# Design review: a nanobody against ribosomal subunit interface protein

The surface of ribosomal subunit interface protein considered here comprises its N-terminal strand, the following loop and the adjoining helix. It mixes charged and polar side chains with a few hydrophobic ones.

Target sequence: MDVKIQTVHFESDEKLIEFVRKKLDKLNTFHDRITKVDVFLKLDNVVHTLKDKIVELRVHVPKRDFFVKASSKSFEESFDNAYLSLINQLKRQKEKQAA

Starting nanobody (VHH): AVQLQASGGGFVQPGGSLRLSCAASGFTSSKRLMGWFRQAPGKEREFVSAISGSGSYTYYADSVKGRFTISRDNSKNTVYLQMNSLRAEDTATYYCARLKPGYYSNGRDEADYAVWGQGTQVTVSS

Here is the predicted structure of the unmutated complex.
């Protein structure tokens, strides 16, 4: 599984990056054919947005990509929200294939 | 422009040790992940090791784990690769590289690197 993490409009600290990596290491327990995960950490510069820490996850498997996005006051919260959404989507797809 | 100077290669017997250095020079205001790759004659260039900008996180190819240690001295803008228990299959040209700005991968994909050193030859033979 190839993991690419990129930032837009800021430089990340290493603790945030390793938080993301540790969470993504668990993805293989949900889907063993994941080939690549793209993570985008974006700082929204809209003046009135308190939830300006955006996380986008794009997960590549044979025949299909999954995409989730969340925003919050922190990247860690945004990542956890996006990650939960992704896990739910992967579970639904796995249950559909097993039926 | 950032430039990388790789050095420390040489000829060594099996079981021996070498220490490679990669000195960065030029204008840079931020620390960045640095990686080592190697290419043997007739083979594709392959990942060896990488170290995060602070030095707190290190990554290794399975073939070198336990034998090679990557470290850095940020006061000298230099990354080191200590190579112990060298084997004939470690013979290659070793290249250091610096990750693209805004990228935070584990350094395994050579396409994620923006700046490359010229390489230093390591030869392990009886």
């Amino acid at each position: 599984m190839d993991v690419k993490i990129q930032t837009v409009h800021f430089e990340s600290d290493e603790k945030l990056i390793e938080f993301v990596r540790k969470k993504l290491d668990k993805l293989n327990t949900f889907h063993d054919r994941i080939t690549k995960v793209d993570v985008f950490l974006k700082l929204d510069n809209v003046v009135h947005t308190l939830k300006d820490k955006i996380v986008e996850l794009r997960v590549h498997v044979p025949k299909r990509d999954f995409f989730v996005k969340a925003s919050s006051k922190s990247f860690e919260e945004s990542f956890d929200n996006a990650y939960l959404s992704l896990i739910n989507q992967l579970k639904r797809q796995k249950e559909k294939q097993a039926a | 422009a950032v430039q990388l100077q790789a050095s420390g290669g040489g000829f060594v017997q099996p079981g021996g040790s070498l220490r490679l250095s990669c000195a960065a020079s030029g204008f840079t205001s931020s620390k960045r992940l640095m990686g080592w790759f190697r290419q043997a004659p007739g083979k594709e260039r392959e990942f060896v090791s990488a170290i995060s900008g602070s030095g707190s996180y290190t990554y290794y190819a399975d073939s070198v784990k336990g034998r090679f240690t990557i470290s850095r001295d940020n006061s000298k803008n230099t990354v080191y690769l200590q190579m112990n228990s060298l084997r004939a299959e470690d013979t290659a040209t070793y290249y250091c590289a610096r990750l693209k700005p805004g990228y935070y991968s584990n350094g395994r994909d050579e396409a994620d690197y923006a700046v490359w050193g010229q390489g230093t030859q390591v030869t392990v033979s009886s």

All structures and binding effects here are computed predictions, not experimental findings. Numbering is sequential along each chain, not by an antibody scheme. Each step makes one or more swaps in the working design, the best binder so far. The starting nanobody has no reliable modelled placement on the target, so its residues have no assignable contacts.

## 1. Arg108Tyr

An aromatic ring replaces a positive charge in CDR3. The variant's predicted target affinity is similar to the starting design's. Its placement remains uncertain, and the swap is not kept.

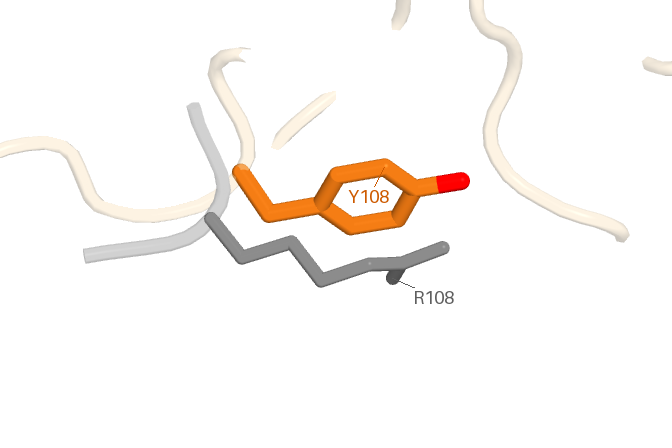
Arg108Tyr, with the old side chain gray and the new one orange; target residues, blue in close-ups, are too distant to appear here. The close-ups each come from a single predicted structure, whose polar contacts are dashed; the text counts only contacts that most of the models share.

## 2. Gly53Gln/Asp109Glu

CDR2 gains an amide side chain, and a CDR3 acid lengthens. Binding-wise, the variant is predicted to be essentially unchanged. Gln53 rests against target Glu14 and Glu109 forms a salt bridge with target Lys4, but these contacts bring no clear advantage, and neither swap is kept.

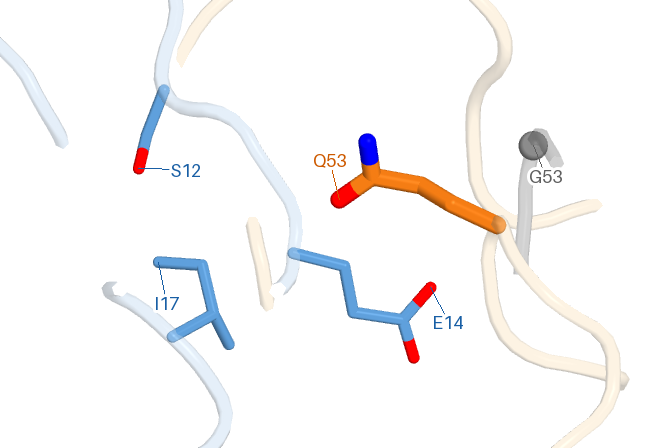
Gly53Gln with target Ser12, Glu14 and Ile17.

## 3. Tyr104Phe/Asp109Ser

CDR3 gives up a ring hydroxyl and a negative charge. Introducing the pair decreases predicted affinity. No dependable complex shows which swap matters, and both are dropped.

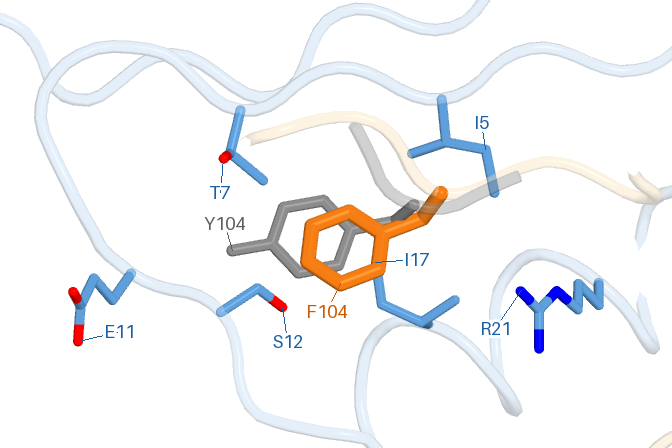
Tyr104Phe with target Ile5, Ser12 and Ile17.

## 4. Tyr104Glu

The same tyrosine becomes an acid. The sequence containing Tyr104Glu is predicted to bind more loosely and is set aside. Its placement is unresolved; losing the ring or adding charge could be responsible.

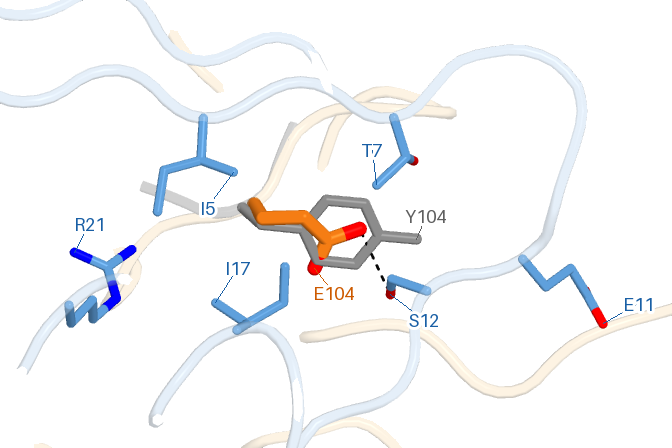
Tyr104Glu with target Ile5, Ile17 and Arg21.

## 5. Gly102Pro/Ser105Asn

CDR3 receives a rigid proline and an amide. This variant's computed affinity is similar to the working design's. Pro102 makes a backbone hydrogen bond with target Thr7. Asn105 lies against target Lys4, bonds to the backbone of target Ile5 and uses its own backbone to bond with target Arg21. Despite these contacts, neither swap carries forward.

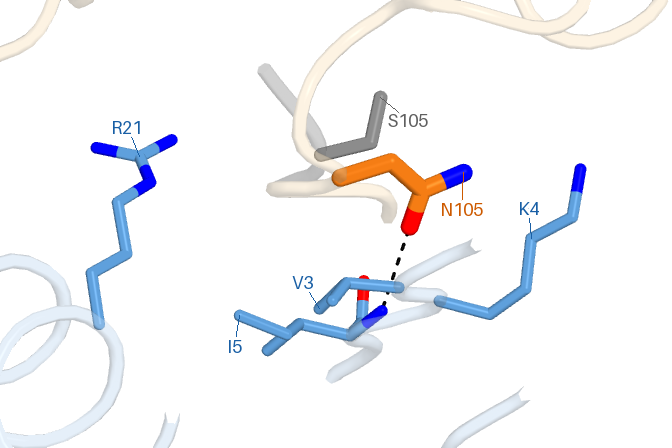
Ser105Asn with target Val3, Lys4, Ile5 and Arg21.

## 6. Asp112Ala

A CDR3 acid is trimmed to a methyl group. In predicted binding, the variant is impaired, so Asp112 stays. Its charge may be useful, although there is no reliable structure to confirm this.

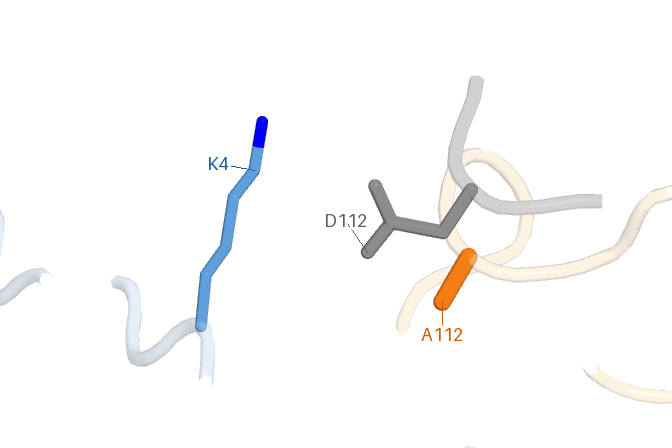
Asp112Ala with target Lys4.

## 7. Ser56Lys/Tyr104Gln

CDR2 gains a positive charge, and an amide replaces the ring at 104. Introducing these swaps lowers expected affinity, and both are discarded. The binder's position is too uncertain to explain why.

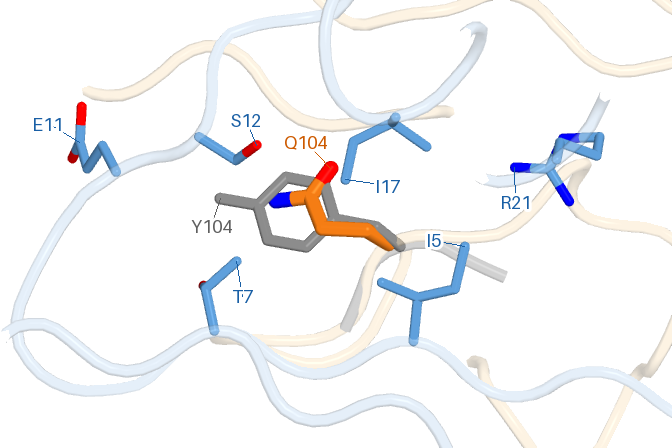
Tyr104Gln with target Ile5, Ile17 and Arg21.

## 8. Tyr104Asn/Asp112Trp

CDR3 trades a ring for a short amide and an acid for a bulky indole. This sequence is predicted to bind more loosely and is not kept. No contacts can be assigned, though the result echoes the single swaps at both positions.

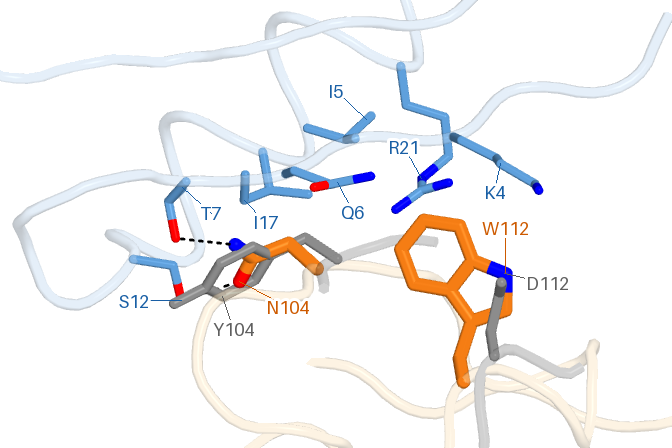
Tyr104Asn/Asp112Trp with target Lys4, Ile5 and Ile17.

## 9. Ser52Tyr/Arg108Tyr

Tyrosines replace a CDR2 serine and a CDR3 arginine. The variant's predicted affinity is higher, and it becomes the working design.

The nanobody now has a defined placement: Tyr52 lies against Glu14, Ile17 and Arg21 of the target helix, while Tyr108 only grazes target Asp2. Since Arg108Tyr alone changes little, the gain probably depends on Tyr52 covering the helix, possibly with help from Tyr108.

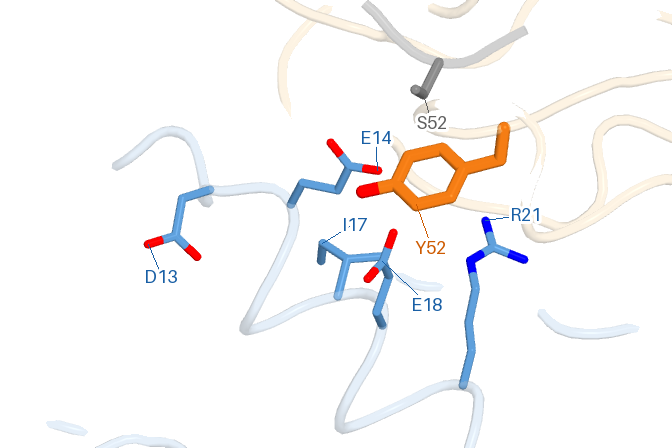
Ser52Tyr with target Glu14, Ile17 and Arg21.

## 10. Ser54Asn

Ser54 in CDR2 hydrogen-bonds through its backbone to target Glu14. Binding-wise, the Ser54Asn variant is modelled as about unchanged. Asn54 merely brushes Glu14, and binder Arg32 loses its salt bridge to target Glu11, while Tyr108 settles against target Asp2 and Lys4. These changes may cancel out, and Ser54 stays.

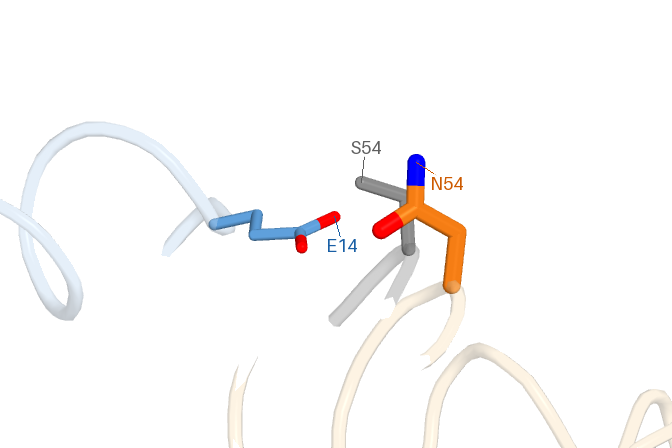
Ser54Asn with target Glu14.

## 11. Tyr57Glu/Gly102Gln

Tyr57 in CDR2 rests on target Glu18 and Arg21, and Gly102 pairs backbone to backbone with target Thr7. Introducing the two swaps decreases predicted affinity, and neither is kept. The defined placement is lost. An acid near Glu18 could be repelled, but its effect cannot be separated from that of Gln102.

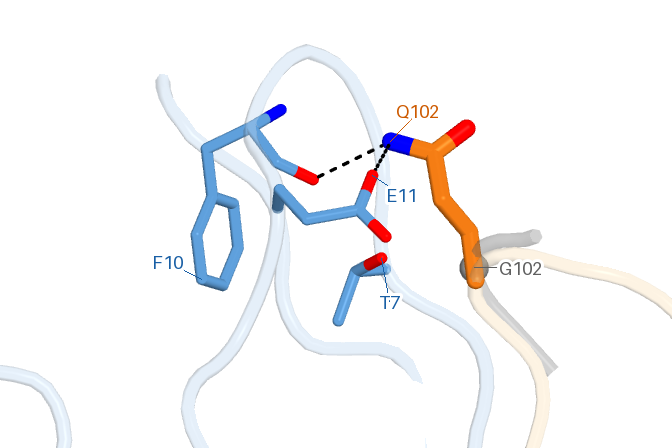
Gly102Gln with target Thr7, Phe10 and Glu11.

## 12. Tyr103Val/Ser105Asp

In CDR3, Tyr103 leans on target Gln6, while Ser105 contacts target Lys4 and bonds through its backbone to target Arg21. The sequence with both swaps is expected to bind more loosely and is dropped. It no longer settles reliably on the target, perhaps because valine covers less surface or aspartate disturbs the loop.

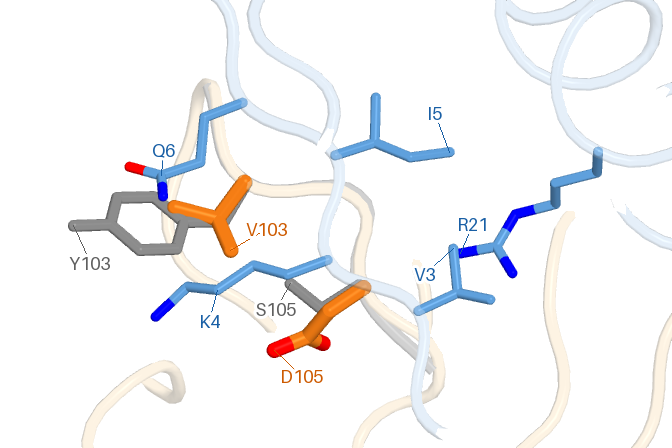
Tyr103Val/Ser105Asp with target Lys4, Gln6 and Arg21.

## 13. Tyr104Phe/Ser105Trp

Tyr104 nestles among target Ile5, Thr7, Ser12 and Ile17. Its backbone bonds to the Ile5 backbone and to target Arg21, and its hydroxyl to the Ser12 backbone. Ser105 contacts target Lys4 and Arg21.

The variant's predicted affinity is far lower than that of the working design, which stands. No trustworthy placement remains. Losing the hydroxyl and crowding the strand with tryptophan are both plausible causes, and neither is tested alone.

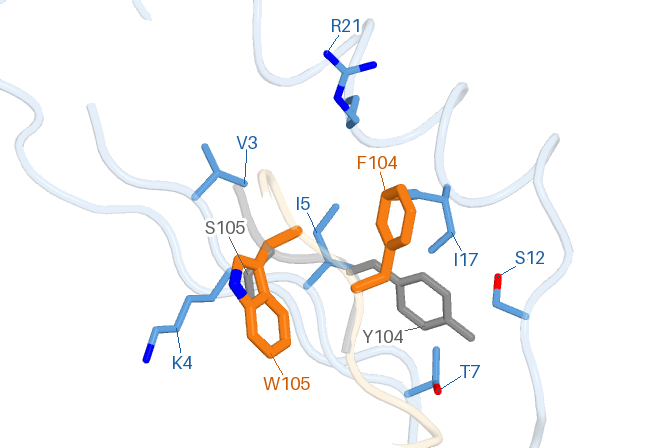
Tyr104Phe/Ser105Trp with target Lys4, Ile5, Ser12 and Arg21.

## 14. Gly102Asn/Tyr103Phe

Gly102 offers target Thr7 only a backbone bond, and Tyr103 lies on target Gln6. Predicted binding is improved, and both swaps enter the working design.

Asn102 keeps the backbone bond and adds a side-chain hydrogen bond and packing with Thr7. Phe103 spans target Lys4 and Gln6. This fuller contact with the strand may outweigh losses elsewhere: binder Arg32 with target Glu11, Tyr57 with target Arg21, and Tyr104 with target Thr7.

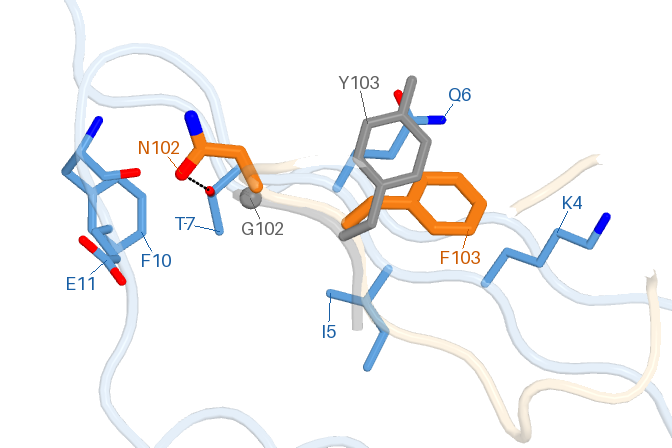
Gly102Asn/Tyr103Phe with target Lys4, Gln6 and Thr7.

## 15. Tyr57Arg/Ser105Phe

Tyr57 now touches and hydrogen-bonds to target Glu18, and the Ser105 backbone bonds to target Arg21. Introducing this pair reduces computed affinity, so it is not adopted.

Arg57 forms salt bridges with target Glu18 and Asp25 but sits against the like-charged Arg21. Phe105 covers target Lys4 and Ile5, while binder Phe103 loses Lys4. Repulsion or crowding may cost more than the new contacts provide.

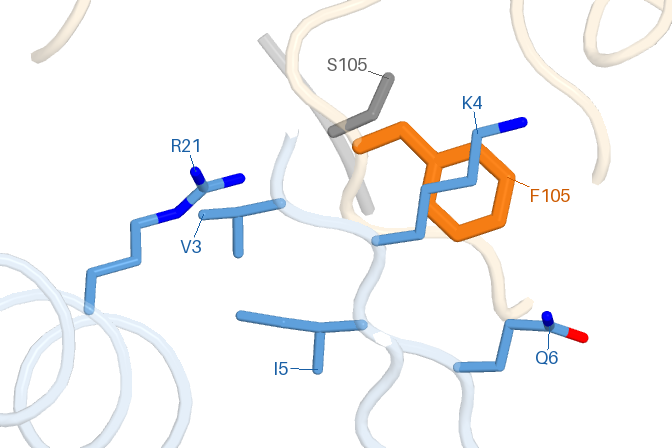
Ser105Phe with target Lys4, Ile5 and Arg21.

## 16. Tyr52Thr/Tyr59Phe

In CDR2, Tyr52 now rests on target Ile17, and Tyr59 hydrogen-bonds to target Arg21. The sequence containing both swaps is predicted to bind more tightly and becomes the working design.

Both new residues make only glancing contact. However, binder Ser54 and Ser56 gain hydrogen bonds to target Glu18, Tyr57 shifts its packing from Glu18 to Arg21, and Tyr104 releases target Ser12. The smaller side chains may let CDR2 reseat on the helix; a ring at 52 is evidently dispensable in this background.

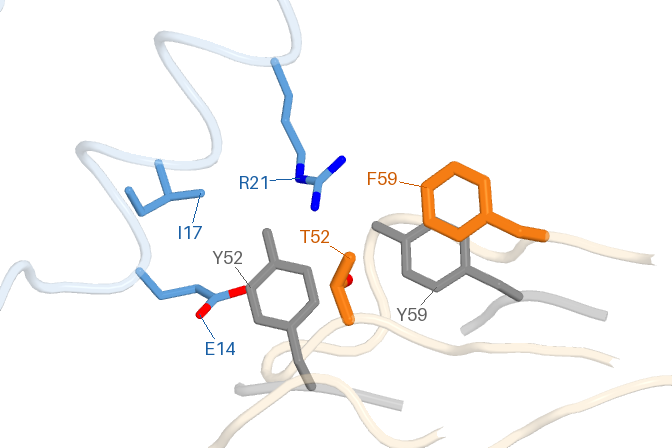
Tyr52Thr/Tyr59Phe with target Glu14, Ile17 and Arg21.

## 17. Ser54Thr/Phe103Trp

Ser54 hydrogen-bonds to target Glu14 and Glu18, and Phe103 covers target Lys4 and Gln6. This variant's predicted affinity is lower, and the working design stands.

Thr54 still touches both glutamates but loses the backbone bond to Glu14. Trp103 keeps the same partners, yet Lys4 loses its contact with binder Ser105 and its salt bridge with binder Asp109. Extra bulk at either site may disturb the fit.

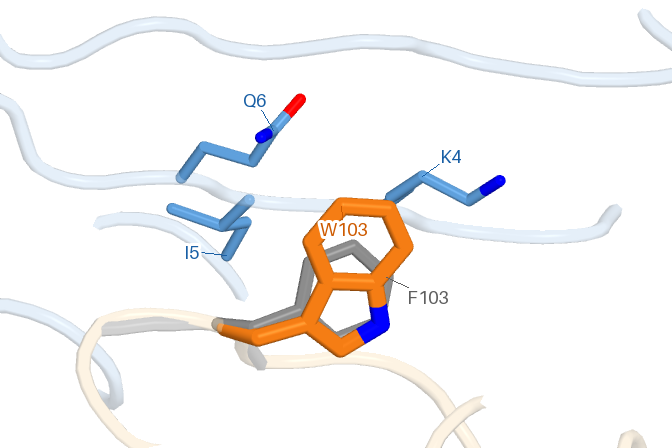
Phe103Trp with target Lys4, Ile5 and Gln6.

## 18. Leu33Asp

Leu33 in CDR1 only skims target Arg21. Binding-wise, the Leu33Asp variant is predicted to be improved, and the swap is kept.

Asp33 is similarly peripheral, but binder Lys31 gains a salt bridge with target Glu14, and binder Asn106 gains packing against target Val3. An acid may suit the positive charge of Arg21, though its direct contacts do not explain the gain.

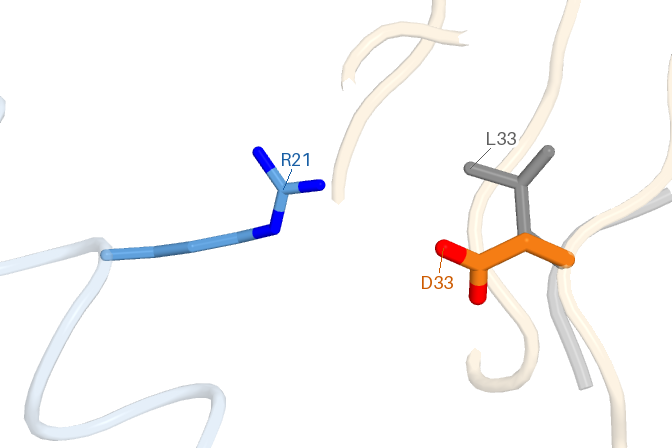
Leu33Asp with target Arg21.

## The resulting design

The best design comes from step 18 and carries Leu33Asp/Ser52Thr/Tyr59Phe/Gly102Asn/Tyr103Phe/Arg108Tyr. It is predicted to bind far better than the start, with a confidently modelled interface.

Final sequence: AVQLQASGGGFVQPGGSLRLSCAASGFTSSKRDMGWFRQAPGKEREFVSAITGSGSYTFYADSVKGRFTISRDNSKNTVYLQMNSLRAEDTATYYCARLKPNFYSNGYDEADYAVWGQGTQVTVSS

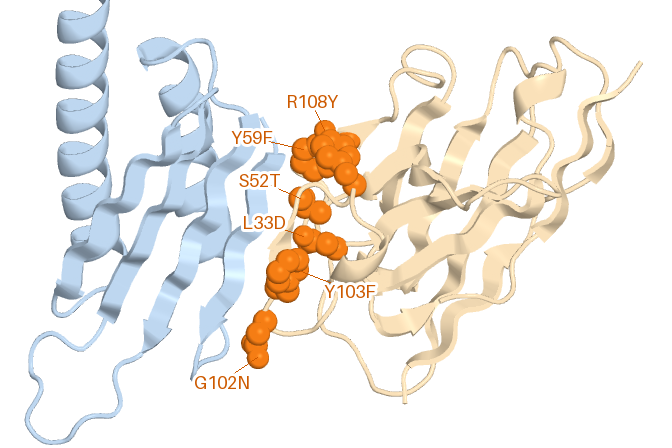
The final complex, with the target pale blue, the binder pale orange and side chains that differ from the start as orange spheres.

## What this target wants

The predictions favor a CDR3 that runs along the target's N-terminal strand, with binder Asn102, Tyr104 and Asn106 pairing backbone to backbone with target Thr7, Ile5 and Val3. They favor an amide at 102 together with phenylalanine at 103, a small serine at 105, and tyrosine at 104 against target Ile5 and Ile17. Binder acids at 109 and 112 pair with target Lys4, and Tyr108 rests on target Asp2.

On the helix, the favored arrangement has binder Lys31 meeting target Glu14, small hydroxyl side chains at 54 and 56 bonding to target Glu18, and Tyr57 covering target Arg21 and Asp25. Binder Asp33 and the Thr52/Phe59 pair appear to help indirectly.

The predictions argue against replacing Tyr104 or removing the acid at 112. Charge at 57, bulk or an acid at 105, and valine or tryptophan at 103 also look unfavorable, although that evidence comes only from paired swaps.